The target was a 2'-5' RNA ligase family protein from the Patescibacteria group.

Target sequence: MNSTVQTTKEDTMRYFIAHLLNDSVAKYHHSLVYELSDRFDINISKGLFPTHFTIKAPFDTDDTTAIKNELEKFASVHYAPSFTIQNFGHFNKRVIFLDVSLNEILSTVVWDIQNTIKKIPGLSWGEHEPLKNLHITVTKNFDVTKFDAVWRYLTQKTAPLFELSFDNIALLRLENNVWTVDSIYYLNH

Starting minibinder sequence: QTFEFEDPEAQRLFNRLMRDVRAGASVPLPEMDVLLDRLDQRPGAAERFFAWLDENPELKERFSEGY

This is the structural model for those sequences.
């Protein structure tokens, strides 16, 4: 009786895998999220997420050992490619993001990470994963009638431009509706 | 529980996304965007879908997890 209540369900946690952006990008991103929310009455997700782009969408597991071993191995043998965040982007009229400029070297590295993770048994994958479009979400799923005003406002602002290094892969964990960094693995310079 | 769409293509996409969600996967933003774009071709359809999600909070979380 006692052994069946505690072990599997209470140890299962929800995770995702992402690249974490540096403090400069994070400050810009968070300031922008709040600015749009205030100006256009757009709801913000509970708590601030670490500023990121997603490599593997959320999944449930009760054991991260294989994930951590593979991420550590990958990071230890790869050099961090450079990349650029430039301009705002959108998916139709309900998602606005900071755009990651087209970069074949970064795309190859991210694709290789995704394929490495895909070999780990027991993880849930959406049918359209892995995704090819790298982006840093600013706002999403907002009222479609607000899009024209929001986009007009953004096109009047200075476009973002950041020169960056893809120097890390992070495992994030969901606890009490807040995403926190569980572990972070640094690529080589 | 499920949701019925007037658009057959939206229904097929939603049904597939629901299978992924029930298996523990999430709905990435590009796929959510395709679904909502199809709903936005008809007045009020996306709002009815969001209202249905509000009544189903566990599904709402999965459908809104993308970044």

All structures and outcomes described here came from computational prediction and evaluation of the binding interface, not from measurement.

The first candidate carried leucine in place of binder Asp40, a helix 2 residue that formed a salt bridge with target Arg94 and rested against Val144. With this substitution, the complex was predicted to form far less readily. The binder could not be placed reliably on the target, possibly because leucine offered no negative charge to pair with the arginine.

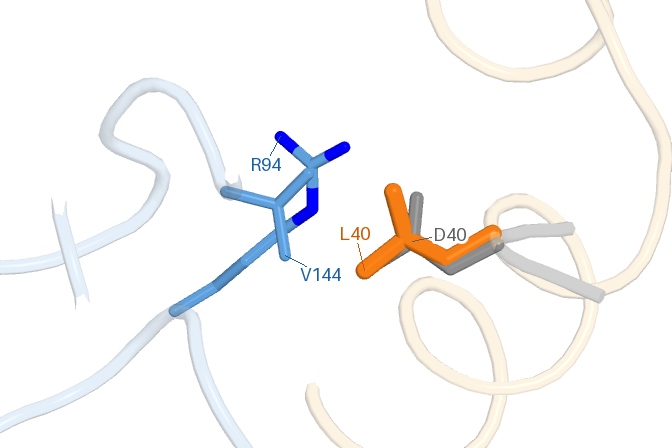
Leucine (orange) in place of Asp40 (gray), overlaid on the parent pose, with target Arg94 and Val144 in blue. Here and below, any dashes link polar atoms that lie close in one sampled model; some don't hold up in repeat predictions, and the text doesn't count them.

Threonine was next tried in place of Glu65, which extended from binder helix 4 to contact target Arg14 and Pro58, forming a salt bridge with the former. Relative to the parent sequence, it conferred greatly diminished predicted binding. No dependable binding arrangement emerged, and a short, neutral side chain probably could not sustain the link to Arg14.

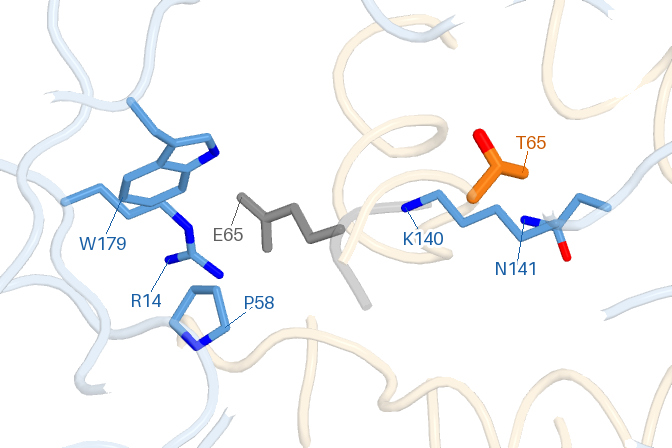
Threonine in place of Glu65, overlaid on the parent pose, with target Arg14, Pro58 and Lys140.

Another candidate had glycine in place of Ala25, a binder loop residue lying against target Ser124 and Trp125. Predicted binding deteriorated. The glycine backbone hydrogen-bonded to target Arg14, but the alanine's packing was gone, as were some contacts of binder Asp20, Leu29 and Asp33. Removing the methyl group may have both reduced surface contact and loosened the loop.

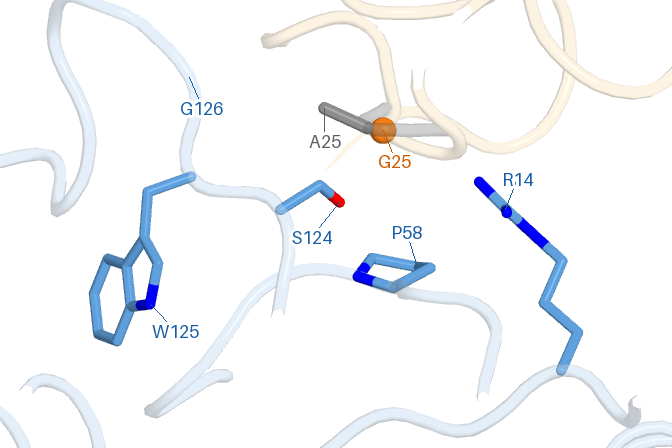
Glycine in place of Ala25, with target Arg14, Ser124 and Trp125.

Phenylalanine was introduced in place of Ser64 in binder helix 4, whose backbone hydrogen-bonded to target Lys140. The complex was expected to form less readily. Phenylalanine kept that bond and added contact with target Asn141, but binder Leu29 lost its packing against target Thr137 and Lys140, and binder Pro30 parted from target Phe91. These losses may have outweighed the gains.

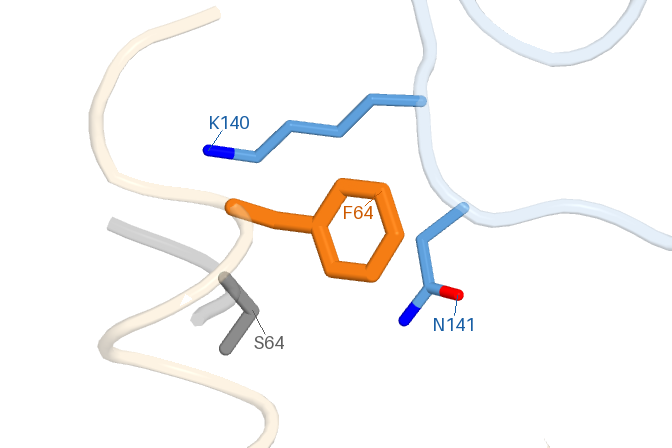
Phenylalanine in place of Ser64, with target Lys140 and Asn141.

In binder helix 1, lysine took the place of Asp20, which lay against target Gly126 and hydrogen-bonded to the backbone of Glu127. Compared with the parent sequence, this gave much weaker computed binding. The binder's placement became uncertain. A lysine side chain cannot accept a hydrogen bond from a backbone amide as aspartate can, which may have contributed.

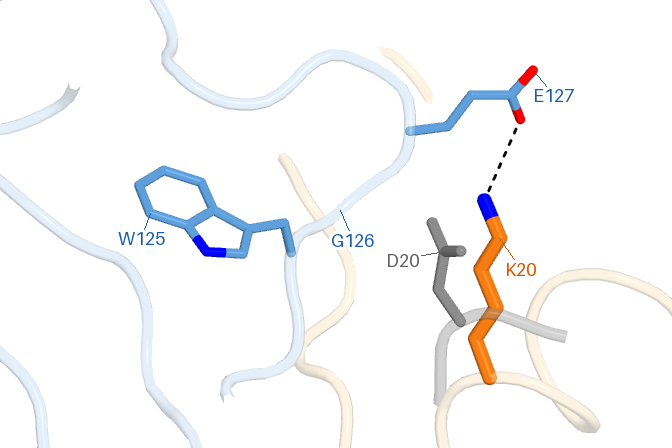
Lysine in place of Asp20, with target Trp125, Gly126 and Glu127.

Aspartate was then tested in place of binder Glu65, the salt-bridge partner of target Arg14 and a neighbor of Pro58. Modelled binding deteriorated sharply, and no reliable complex was obtained. Because the charge was preserved, this result and the threonine result together suggested that the position depended on the reach of glutamate, which is longer by one methylene group.

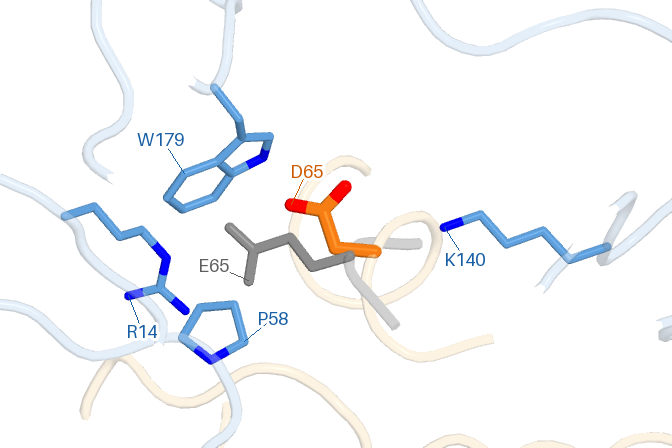
Aspartate in place of Glu65, overlaid on the parent pose, with target Arg14, Pro58 and Lys140.

The next candidate carried methionine in place of Pro30, which sat early in binder helix 2 against target Phe91 and Leu131. The complex was predicted to form far more readily, and this candidate became the parent sequence. Methionine retained contact with Phe91 but not Leu131, and the salt bridge from binder Arg16 to target Glu127 was absent. A flexible nonpolar side chain may have fitted the aromatic ring better, although the contacts alone did not explain so large a gain.

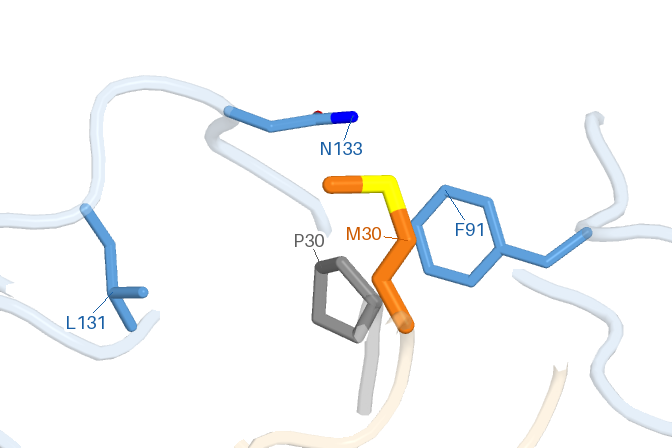
Methionine in place of Pro30, with target Phe91, Leu131 and Asn133.

Phenylalanine was put in place of Arg62, a binder helix 4 residue that lay against target Arg14 despite their shared positive charge. Judged against the new parent sequence, it conferred greatly diminished predicted binding. The model did not settle on a trustworthy orientation. Any relief of repulsion was apparently outweighed by losing the arginine or accommodating a rigid ring.

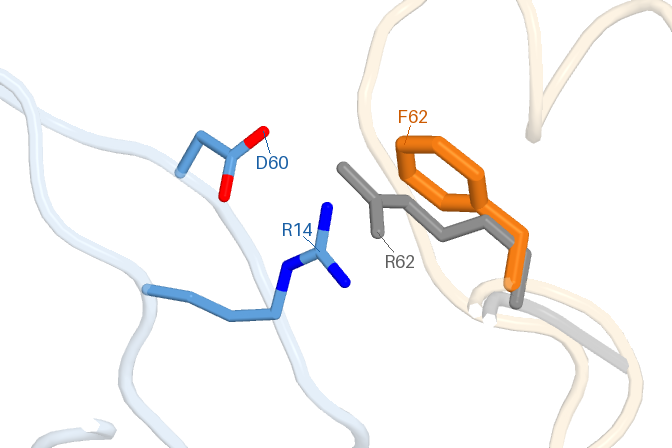
Phenylalanine in place of Arg62, with target Arg14 and Asp60.

In binder helix 3, valine was tried in place of Ala46, which only grazed target Arg94. Computed binding deteriorated markedly. Valine likewise made little contact with Arg94, while binder Asp37 and Asp40 lost their packing against target Asn92 and Val144, respectively. The branched side chain, less suited to a helix than alanine, may have shifted this part of the binder.

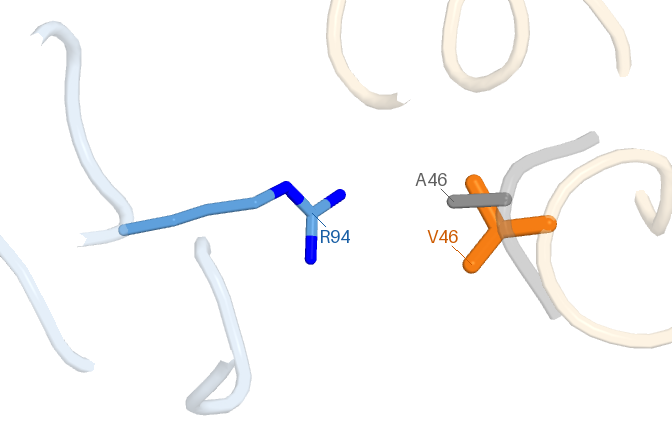
Valine in place of Ala46, with target Arg94.

Tryptophan was examined in place of Leu29, which projected from binder helix 2 onto target Val95, Thr137 and Lys140. The complex was expected to form far less readily. The indole ring lay instead against target Phe91, Pro130 and Asn133, and binder Met30 lost its own contact with Phe91. Tryptophan was probably too large for the leucine site and disturbed its neighbor by settling elsewhere.

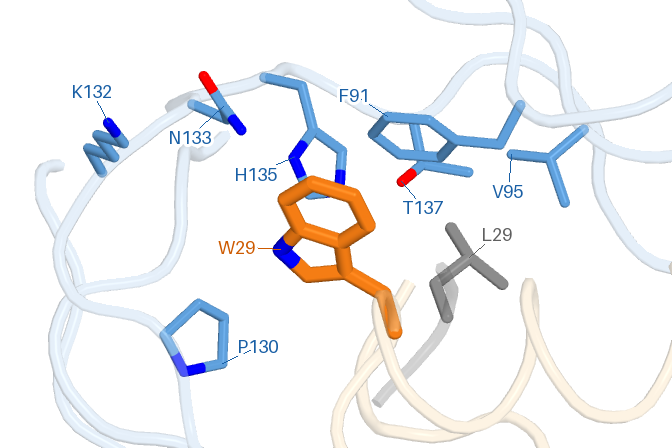
Tryptophan in place of Leu29, with target Phe91, Val95, Pro130, Asn133 and Thr137.

A further candidate had methionine in place of binder Asp40, which paired with target Arg94 and touched Val144. Relative to the parent sequence, this conferred much poorer modelled binding. Methionine made only marginal contact with Arg94, which formed salt bridges with binder Asp33 and Asp37 instead, while Asp33 lost contact with target Phe91 and Val95. Taken with the leucine result, this suggested that a carboxylate was needed at position 40 itself.

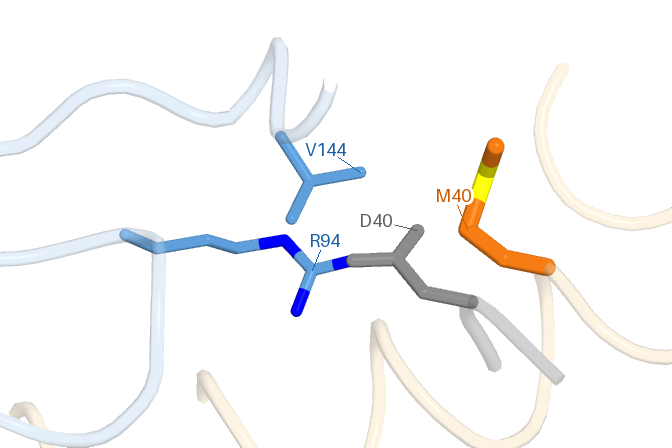
Methionine in place of Asp40, with target Arg94 and Val144.

Asparagine was introduced in place of Leu17, a binder helix 1 residue without persistent target contact. Predicted binding declined. Asparagine did not engage the target either, and binder Ser26 lost contact with target Pro58. The interface offered little explanation, although a polar residue here might have disturbed the binder's own packing.

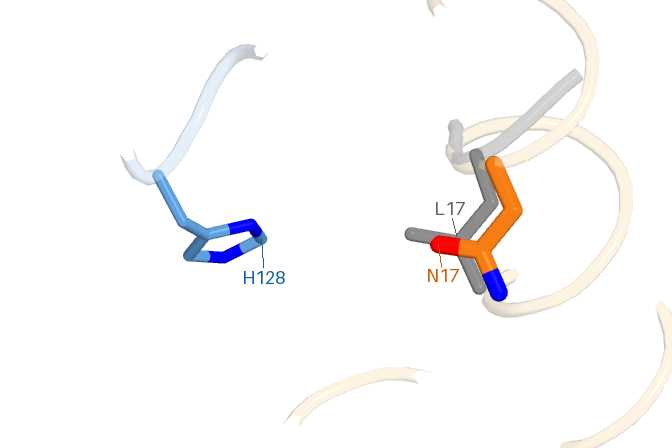
Asparagine in place of Leu17, with target His128.

At the binder's C terminus, asparagine took the place of Tyr67, which in the parent sequence rested against target Thr54, Ala57, Pro58 and Leu131. The complex was predicted to form far more readily, and the substitution was carried forward with Met30 in a new parent sequence. Asn67 contacted target Phe49, His52 and Thr137, and hydrogen-bonded to Lys140 and, through its backbone, to Thr54. Binder Leu29 also gained contact with target Phe91. The smaller polar residue probably let the terminus occupy a neighboring site with hydrogen-bonding partners.

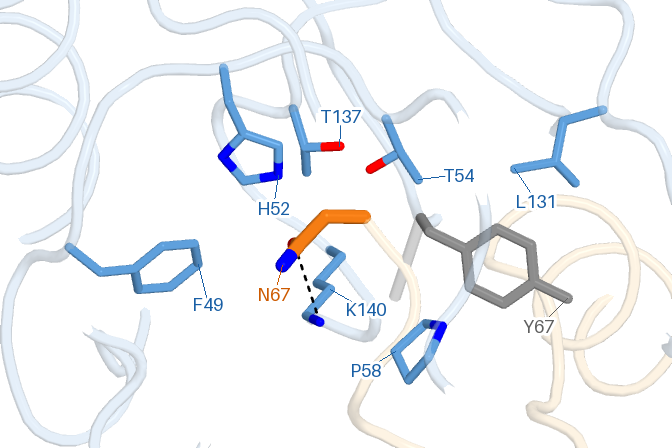
Asparagine in place of Tyr67, with target Phe49, His52, Thr54, Thr137 and Lys140.

Phenylalanine was then tested in place of Leu13 in binder helix 1, which lightly brushed target His128. Against the updated parent sequence, it conferred greatly diminished computed binding. The ring made fuller contact with His128, but binder Gly24 and Ala25 lost their backbone hydrogen bonds to target Arg14, and binder Pro28 left target Leu131. The added bulk may have pushed the binder loop out of its preferred position.

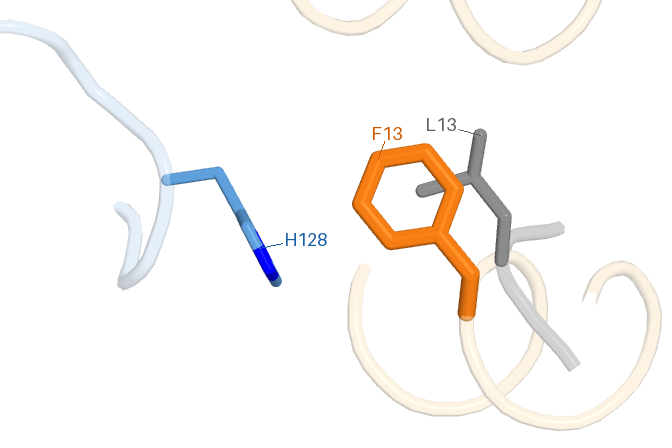
Phenylalanine in place of Leu13, with target His128.

Another candidate carried aspartate in place of binder Leu29, by then surrounded by target Phe91, Val95, His135, Thr137 and Lys140. Predicted binding deteriorated severely. Aspartate still touched Val95, hydrogen-bonded to Thr137 and formed a salt bridge with Lys140, but no longer reached Phe91 or His135. Binder Asn67 also lost its contact with target His52 and its hydrogen bond to Thr54. The new polar interactions probably did not repay the cost of putting a charge in a partly nonpolar site.

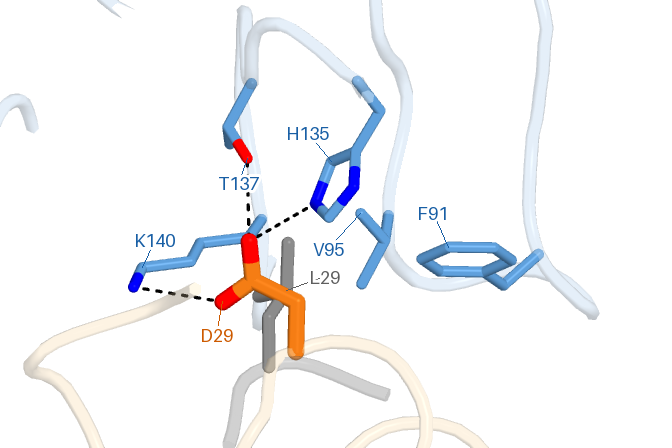
Aspartate in place of Leu29, with target Phe91, Val95, His135, Thr137 and Lys140.

Glutamate was tried in place of binder Ala25, which touched target Ser124 and hydrogen-bonded through its backbone to Arg14. The complex was expected to form far less readily, and its geometry could not be assigned with confidence. Alongside the glycine result, this suggested a close-fitting site that suited a methyl group but not a long, charged side chain.

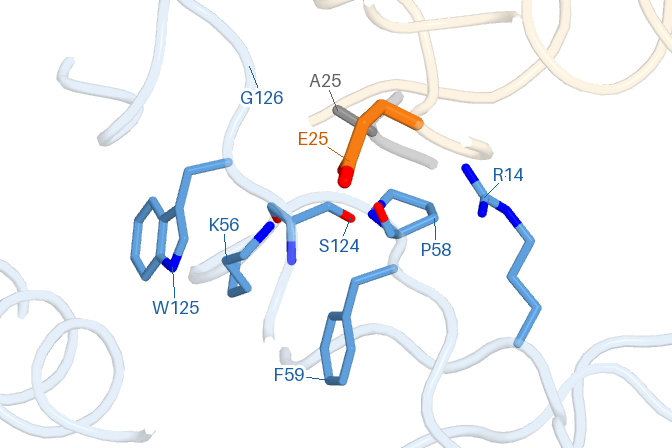
Glutamate in place of Ala25, overlaid on the parent pose, with target Arg14, Pro58, Ser124 and Trp125.

Aspartate was put in place of binder Arg62, which still lay against the like-charged target Arg14. Compared with the parent sequence, it gave much weaker predicted binding. No reliable placement was found, even though the charges were now complementary. As with phenylalanine, the loss of arginine's long side chain or of its charge may have mattered, but the contacts did not reveal how.

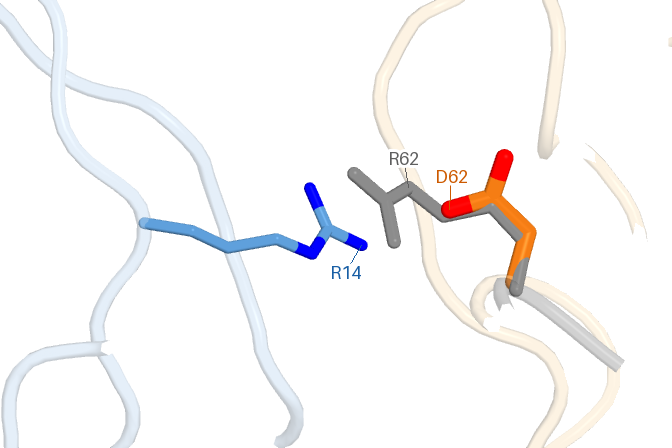
Aspartate in place of Arg62, with target Arg14.

In binder helix 2, tyrosine was examined in place of Met32, which made only glancing contact with target Asn141. Modelled binding held about steady, and the parent sequence was retained. Tyrosine settled against Asn141, and binder Ala25 and Phe50 gained contact with target Trp125 and Arg94, respectively, while binder Asn67 lost its backbone hydrogen bond to target Thr54. These changes may have roughly cancelled.

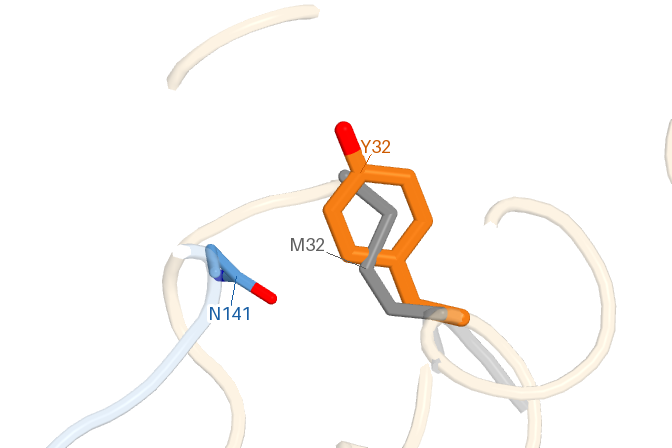
Tyrosine in place of Met32, with target Asn141.

The best design overall combined methionine in place of Pro30 with asparagine in place of Tyr67. Its interface was modelled with confidence, and its predicted binding was far better than that of the starting design.

Final sequence: QTFEFEDPEAQRLFNRLMRDVRAGASVPLMEMDVLLDRLDQRPGAAERFFAWLDENPELKERFSEGN

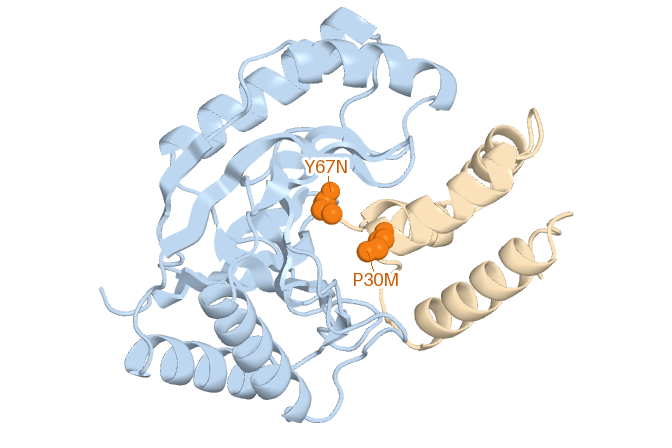
The whole final complex, with the target in pale blue, the binder in pale orange and the side chains of Met30 and Asn67 as orange spheres.

Overall, the predictions favored nonpolar side chains of moderate size early in binder helix 2: leucine at position 29, against target Phe91, Val95, His135, Thr137 and Lys140, and methionine at position 30, against Phe91. At position 67 they favored a compact, hydrogen-bonding asparagine near target His52, Thr54 and Lys140. Around these, they favored keeping binder Asp20 for the backbone of target Glu127, binder Asp40 for target Arg94, and the full-length binder Glu65 for target Arg14. Alanine was preferred at loop position 25, and arginine at position 62 despite its like-charged neighbor. The predictions disfavored a large ring or a negative charge at position 29, removal or shortening of those acidic side chains, added bulk at positions 13, 46 and 64, and asparagine at position 17. A new local contact tended not to help when it came at the expense of the loop's hydrogen bonds or the packing around Leu29.